# Redesigning a nanobody against an Aquificaceae nucleotidyltransferase domain

The target is a polymerase beta nucleotidyltransferase domain-containing protein from Aquificaceae.

Target sequence: MDIPEHILKKILDVLKEEGNIEKVIVFGSRVKGTSKAGSDIDIALVGENINLRQILRIGSKIEDLDLPYKVDLISYKDIKDKNLKEEIDKFGVEIELKN

Starting nanobody, numbered sequentially like the target: QVQLVESGGGPVEAGGSLRLSCAASGRIPSDILLAWFRQAPGKEREFLSVLFWSNGRTSIADSVKGRFTMSRDPAKITVYLQMNGLKPEDTAVYYCAAVLRKYDDGDHGKYRISDWGQGTQVTVSS

All structures and binding effects described here come from computation, not from experiment.

## 1. K110V

In the starting nanobody, the first parent, K110 of CDR3 packs against the target's F27, D72 and I74 and forms a salt bridge with its D42. Replacement by valine is predicted to be tolerated, with little change either way, and the parent stays.

V110 lies against the target strand at D72, L73 and I74, while the binder's K102 takes up a salt bridge with D42. Nonpolar packing and this substitute pairing may make up for the lost lysine.

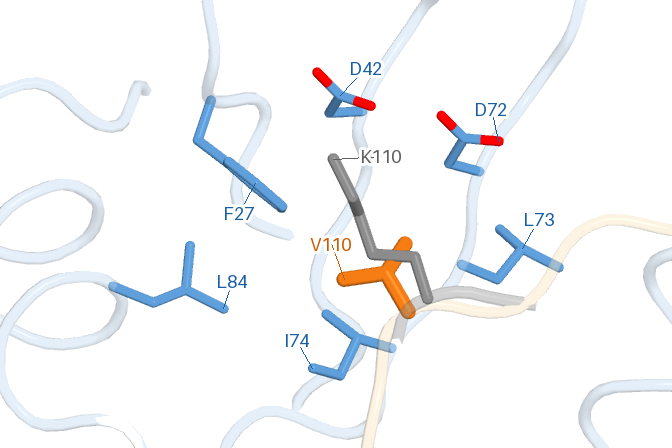
K110V near target F27, D42, D72, L73 and I74, with the old side chain gray, the new one orange and target residues blue. Only one of the repeated predictions is pictured each time, with dashes for its possible hydrogen bonds; only those that persist from model to model count as bonds in the text.

## 2. G109I

The neighboring CDR3 residue, G109, only grazes the target's I74. Isoleucine here is predicted to be damaging, and the mutant is dropped.

I109 merely brushes target L73 and I74, although the binder's H108 gains contact with target L84. A branched side chain probably restricts the backbone while burying little surface in return.

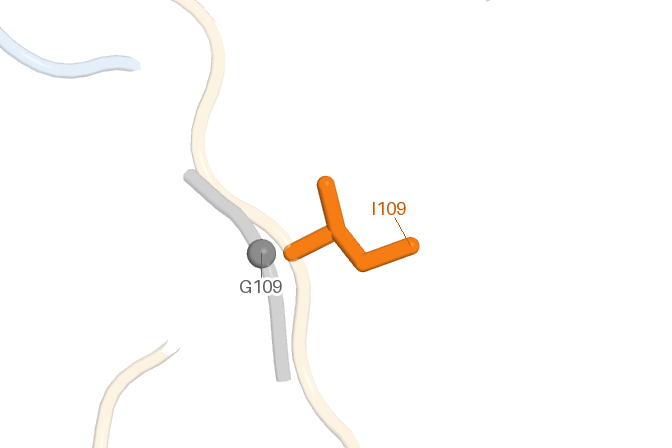
G109I, with no target residue near enough to draw.

## 3. G106W

G106, also in CDR3, has no lasting contact with the target. The prediction for tryptophan is damaging, so glycine stays.

W106 finds no partner either, and the contacts do not explain the loss. The large ring may disturb the shape of the loop.

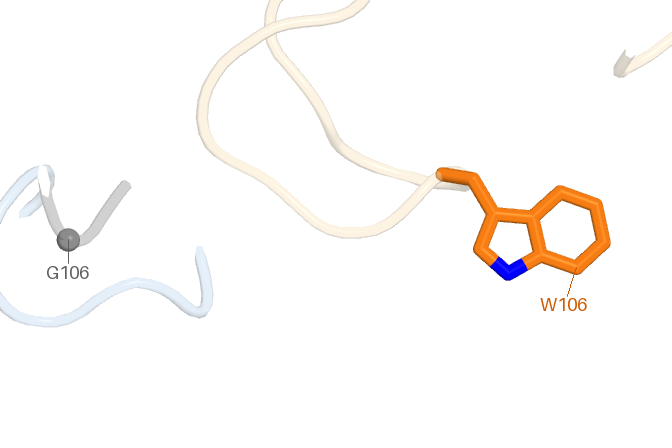
G106W, with the old binder overlaid on the new pose and no target residue within drawing range.

## 4. D107P

The binder's D107 is another CDR3 residue that makes no consistent contact. Proline is predicted to be tolerated, but offers no gain and is not adopted.

P107 also stays off the target, while the binder's D105 comes near the like-charged target D81. The loop seems to accept a more rigid residue here without profiting from it.

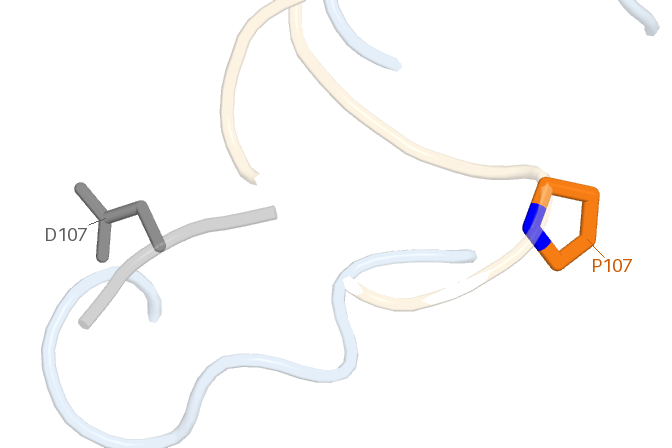
D107P, with the old binder superposed on the new pose and no target residue close enough to show.

## 5. G106T

This mutant puts threonine in place of the binder's noncontacting G106. The replacement is predicted to be tolerated, leaving the parent unchanged.

T106 forms no stable contact. Glycine thus appears dispensable here, and the trouble with tryptophan was more likely its bulk.

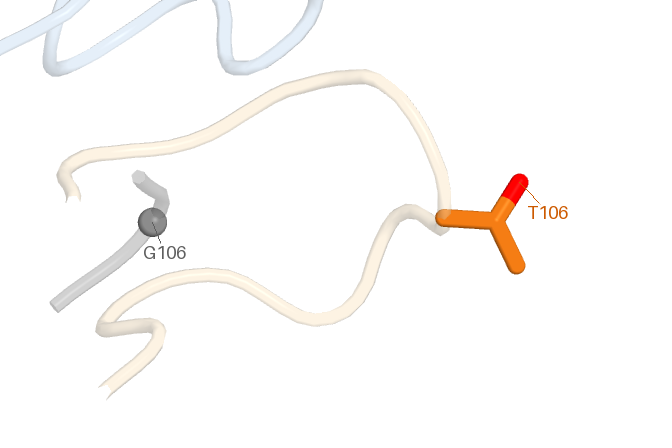
G106T, with the old binder laid over the new pose and no target residue nearby to draw.

## 6. K110D

Aspartate reverses the charge of the binder's K110, which pairs with target D42 and rests on F27, D72 and I74. It is predicted to be severely damaging and is discarded.

The mutant has no reliable modelled pose, so its contacts cannot be read. Plausibly, target D42 and D72 repel the carboxylate, which also lacks the nonpolar surface that both lysine and valine supply.

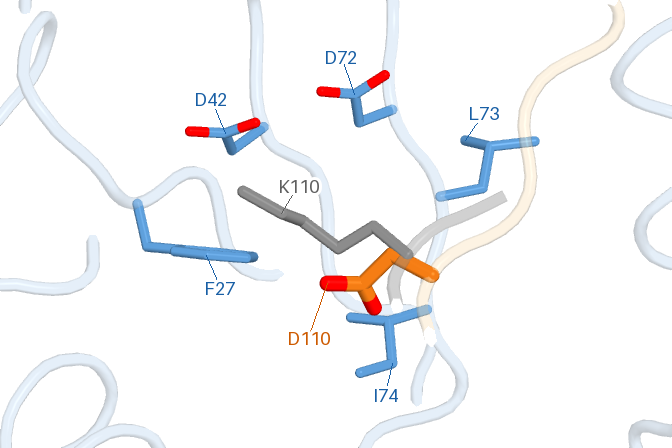
K110D, placed on the earlier design's pose beside target F27, D42, D72, L73 and I74.

## 7. R112Y

R112 in CDR3 forms salt bridges with target D40 and D72 and packs against K70, despite their shared positive charge. Tyrosine is predicted to be highly damaging, and arginine remains.

No trustworthy pose emerges for this mutant. A neutral ring cannot reproduce the two salt bridges, which probably matter much more than any repulsion from target K70.

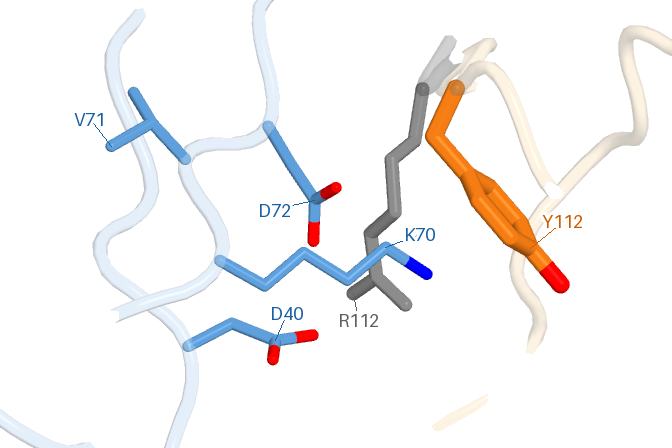
R112Y beside target D40, K70, V71 and D72.

## 8. S59Q/K110L

S59 in the binder's CDR2 has no persistent contact, while K110 bridges to target D42 and packs on F27, D72 and I74. Together, the replacements are predicted to be advantageous, and this mutant becomes the parent.

Q59 reaches the target's helical R53, and L110 nestles against F27, D42, D72, L73 and I74. Leucine may fill this partly nonpolar patch better than lysine or valine, but neither replacement is tested alone, so the credit cannot be divided.

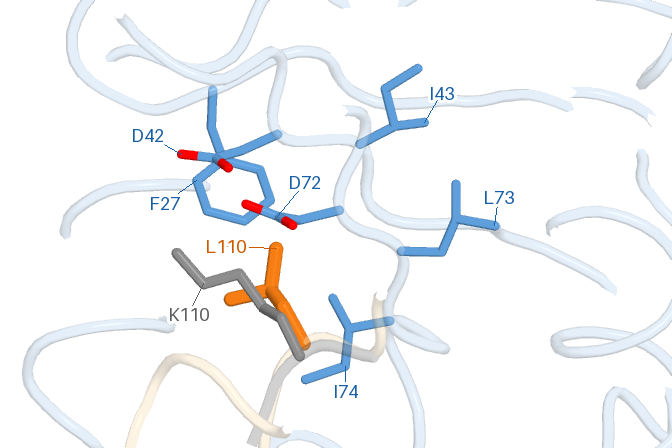
The K110L replacement among target F27, D42, I43, D72, L73 and I74.

## 9. Y111V

Y111 in CDR3 packs against the target's helical L52 and I55, and its backbone hydrogen-bonds to that of target L73. Valine is predicted to be strongly advantageous and joins the new parent.

V111 keeps I55 and the hydrogen bond but gives up L52. The binder's W116 gains packing on target E63, its K102 loses salt bridges with D40 and D72, and its R112 moves away from the charge of K70. A compact side chain that favors extended backbones may let CDR3 settle against the target strand more comfortably than the bulky ring does.

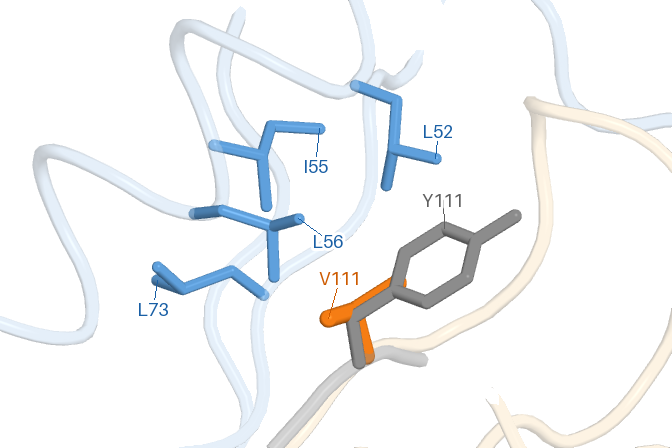
Y111V next to target L52, I55, L56 and L73.

## 10. G109F

In this parent, the binder's G109 lightly touches target L73 and I74. Phenylalanine is predicted to be damaging and is not kept.

F109 only skims target L52, L73 and I74. The binder's Q59 loses target R53, although E44 gains a salt bridge with target K61 and K102 regains D40 and D72. As with isoleucine, the result suggests that this position benefits from glycine's small size or flexibility.

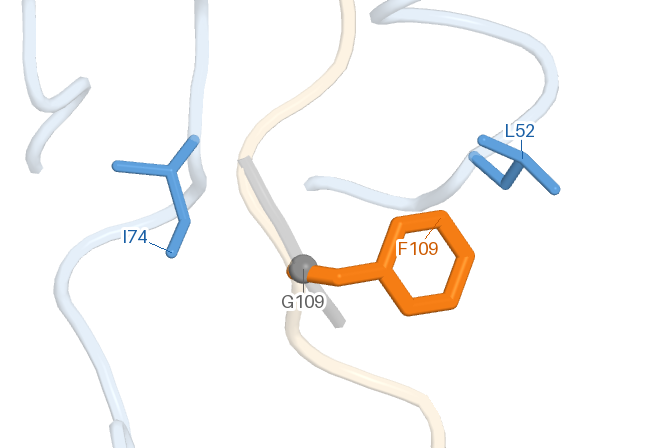
G109F near target L52 and I74.

## 11. F52W

The binder's F52, in CDR2, rests on the target's L52. Enlarging it to tryptophan is predicted to be tolerated, with no clear benefit, so phenylalanine stays.

W52 packs on the same leucine and gains no other partner. Either aromatic ring seems sufficient to cover it.

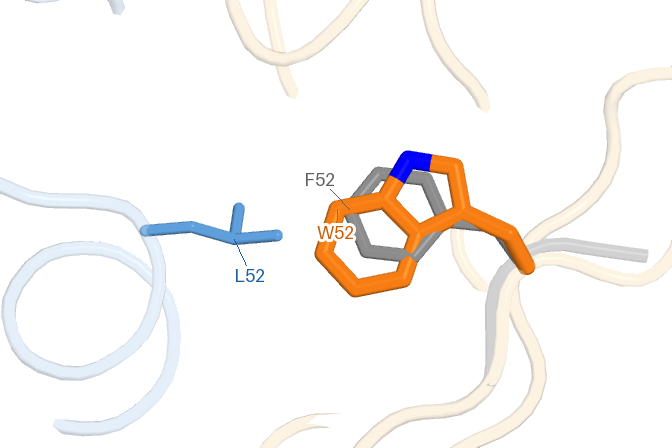
F52W beside target L52.

## 12. S114G

S114 in CDR3 makes only glancing contact with target K70. The change to glycine is predicted to be damaging, and the parent is retained.

G114 loses even that touch. So faint a contact hardly explains the result, and added flexibility may instead loosen the adjoining binder segment that lies along the target.

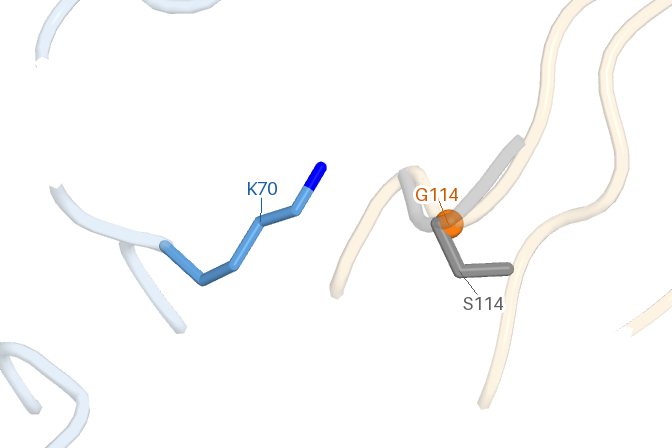
S114G near target K70.

## 13. L110M

The parent's L110 now packs against target D72, L73 and I74. Methionine is predicted to be tolerated, performing about equally, and leucine is kept.

M110 trades target L73 for F27, and the binder's I113 gains contact with target E63. This site appears to accept nonpolar side chains of more than one shape.

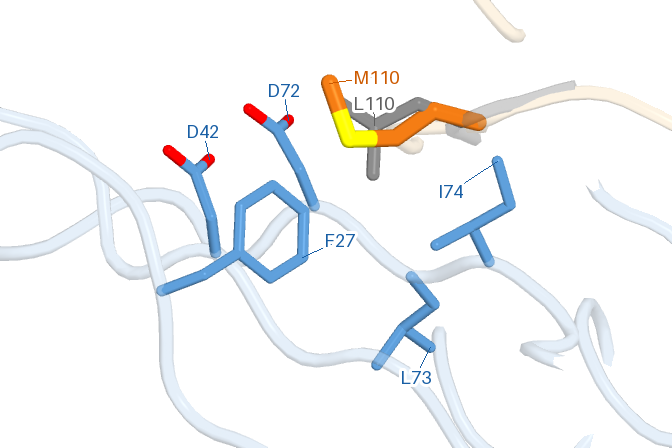
L110M among target F27, D42, D72, L73 and I74.

## 14. L33T/H108V

The binder's L33, in CDR1, packs on target L52, and its H108, in CDR3, on target D78. This pair of replacements is predicted to be very damaging and is rejected.

T33 no longer holds L52, whereas V108 still touches D78. The binder's K102 regains salt bridges with target D40 and D72, and L110 reaches F27, without rescuing the mutant. Uncovering a hydrophobic target residue could be costly, as could putting valine beside an aspartate, and the pair does not reveal which matters.

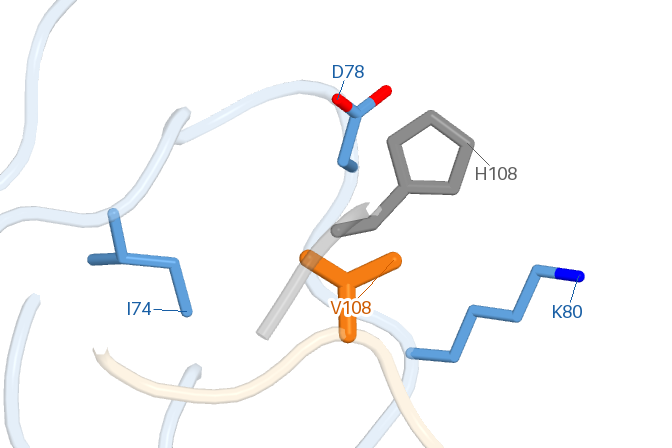
The H108V replacement near target I74, D78 and K80.

## 15. R112Y

Tyrosine is tried again, now in the parent carrying S59Q/K110L/Y111V, where R112 bridges to target D40 and D72 and packs on K70 and D72. The predicted effect is severely damaging, so arginine stays.

This time the contacts can be read: Y112 retains only packing on D72. The binder's K102 pairs with both aspartates and L110 gains target F27, yet these do not compensate. The acidic pair apparently needs a positive charge delivered from position 112 in particular.

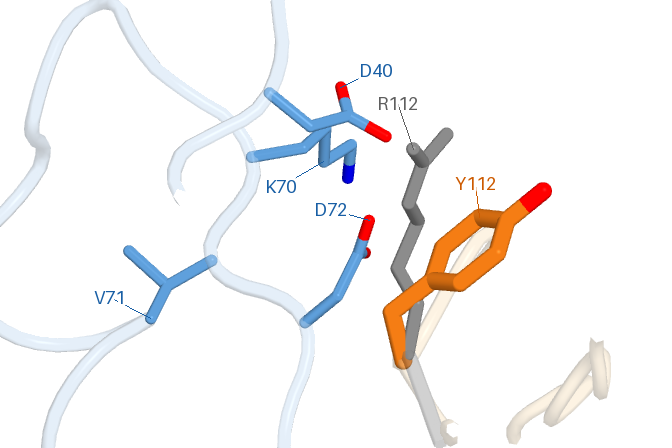
R112Y in this parent, beside target D40, K70, V71 and D72.

## 16. R101N

R101 in CDR3 has no sustained contact with the target. Asparagine is predicted to be advantageous, and the mutant takes over as parent.

N101 makes no lasting contact either, so the contacts leave the gain unexplained. An indirect effect on loop shape or charge is possible.

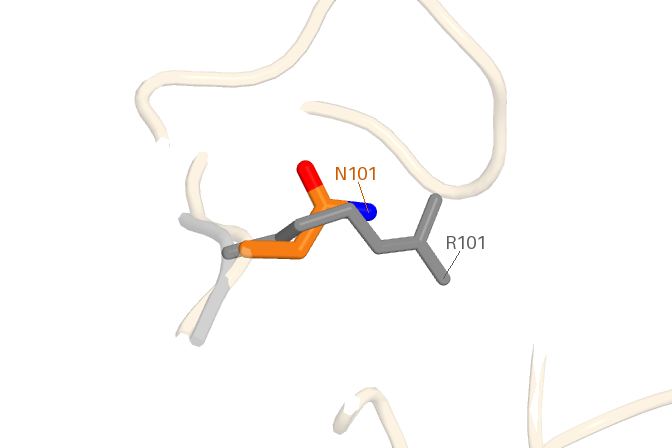
R101N, with no target residue close enough to appear.

## 17. V111Y

The binder's V111 packs on target I55 and shares a backbone hydrogen bond with L73. Restoring tyrosine is predicted to be strongly damaging, and valine remains.

Y111 keeps both interactions and recovers target L52. The extra contact again accompanies the poorer design, supporting the inference that the ring is too bulky for a comfortable fit.

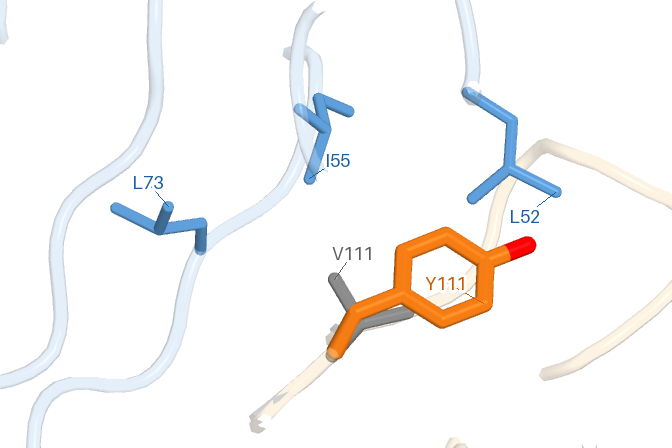
V111Y next to target L52, I55 and L73.

## The final design

The best design is the parent from mutant 16, carrying S59Q/R101N/K110L/Y111V. It is predicted to be far better than the starting nanobody, with a confidently modelled interface.

Final sequence: QVQLVESGGGPVEAGGSLRLSCAASGRIPSDILLAWFRQAPGKEREFLSVLFWSNGRTQIADSVKGRFTMSRDPAKITVYLQMNGLKPEDTAVYYCAAVLNKYDDGDHGLVRISDWGQGTQVTVSS

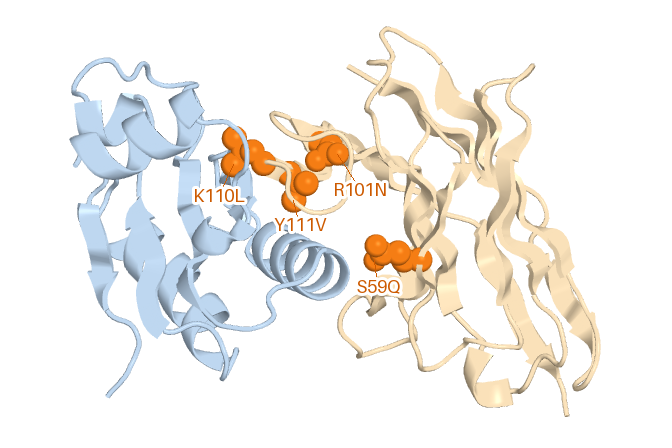
The whole final complex, with the target pale blue, the binder pale orange and side chains that differ from the start as orange spheres.

## What this target wants from a binder

The predictions favor a CDR3 that lies along the target strand at D72 to I74. Binder position 110 suits leucine or methionine, position 111 a compact valine whose backbone bonds to target L73, and position 112 an arginine bridging target D40 and D72. Glycine at 109, serine at 114 and asparagine at 101 are preferred over the alternatives tried, despite little or no direct contact.

On the target's helical surface, the models place hydrophobic binder residues over L52 (L33 and an aromatic at 52), L56 (F37, F47, V50 and V99) and G59 and S60 (I113). Binder R45 and D62 pair with target D64 and R53, W116 hydrogen-bonds to E63, and Y103 and H108 pack on D81/L84 and D78, respectively. Most of these positions are never varied, so their ideal side chains remain open.

The predictions argue against aspartate at binder position 110, tyrosine at 111 or 112, tryptophan at 106, large hydrophobic residues at 109, glycine at 114 and the combination L33T/H108V. They favor close fit and well-placed charge over simply adding contacts.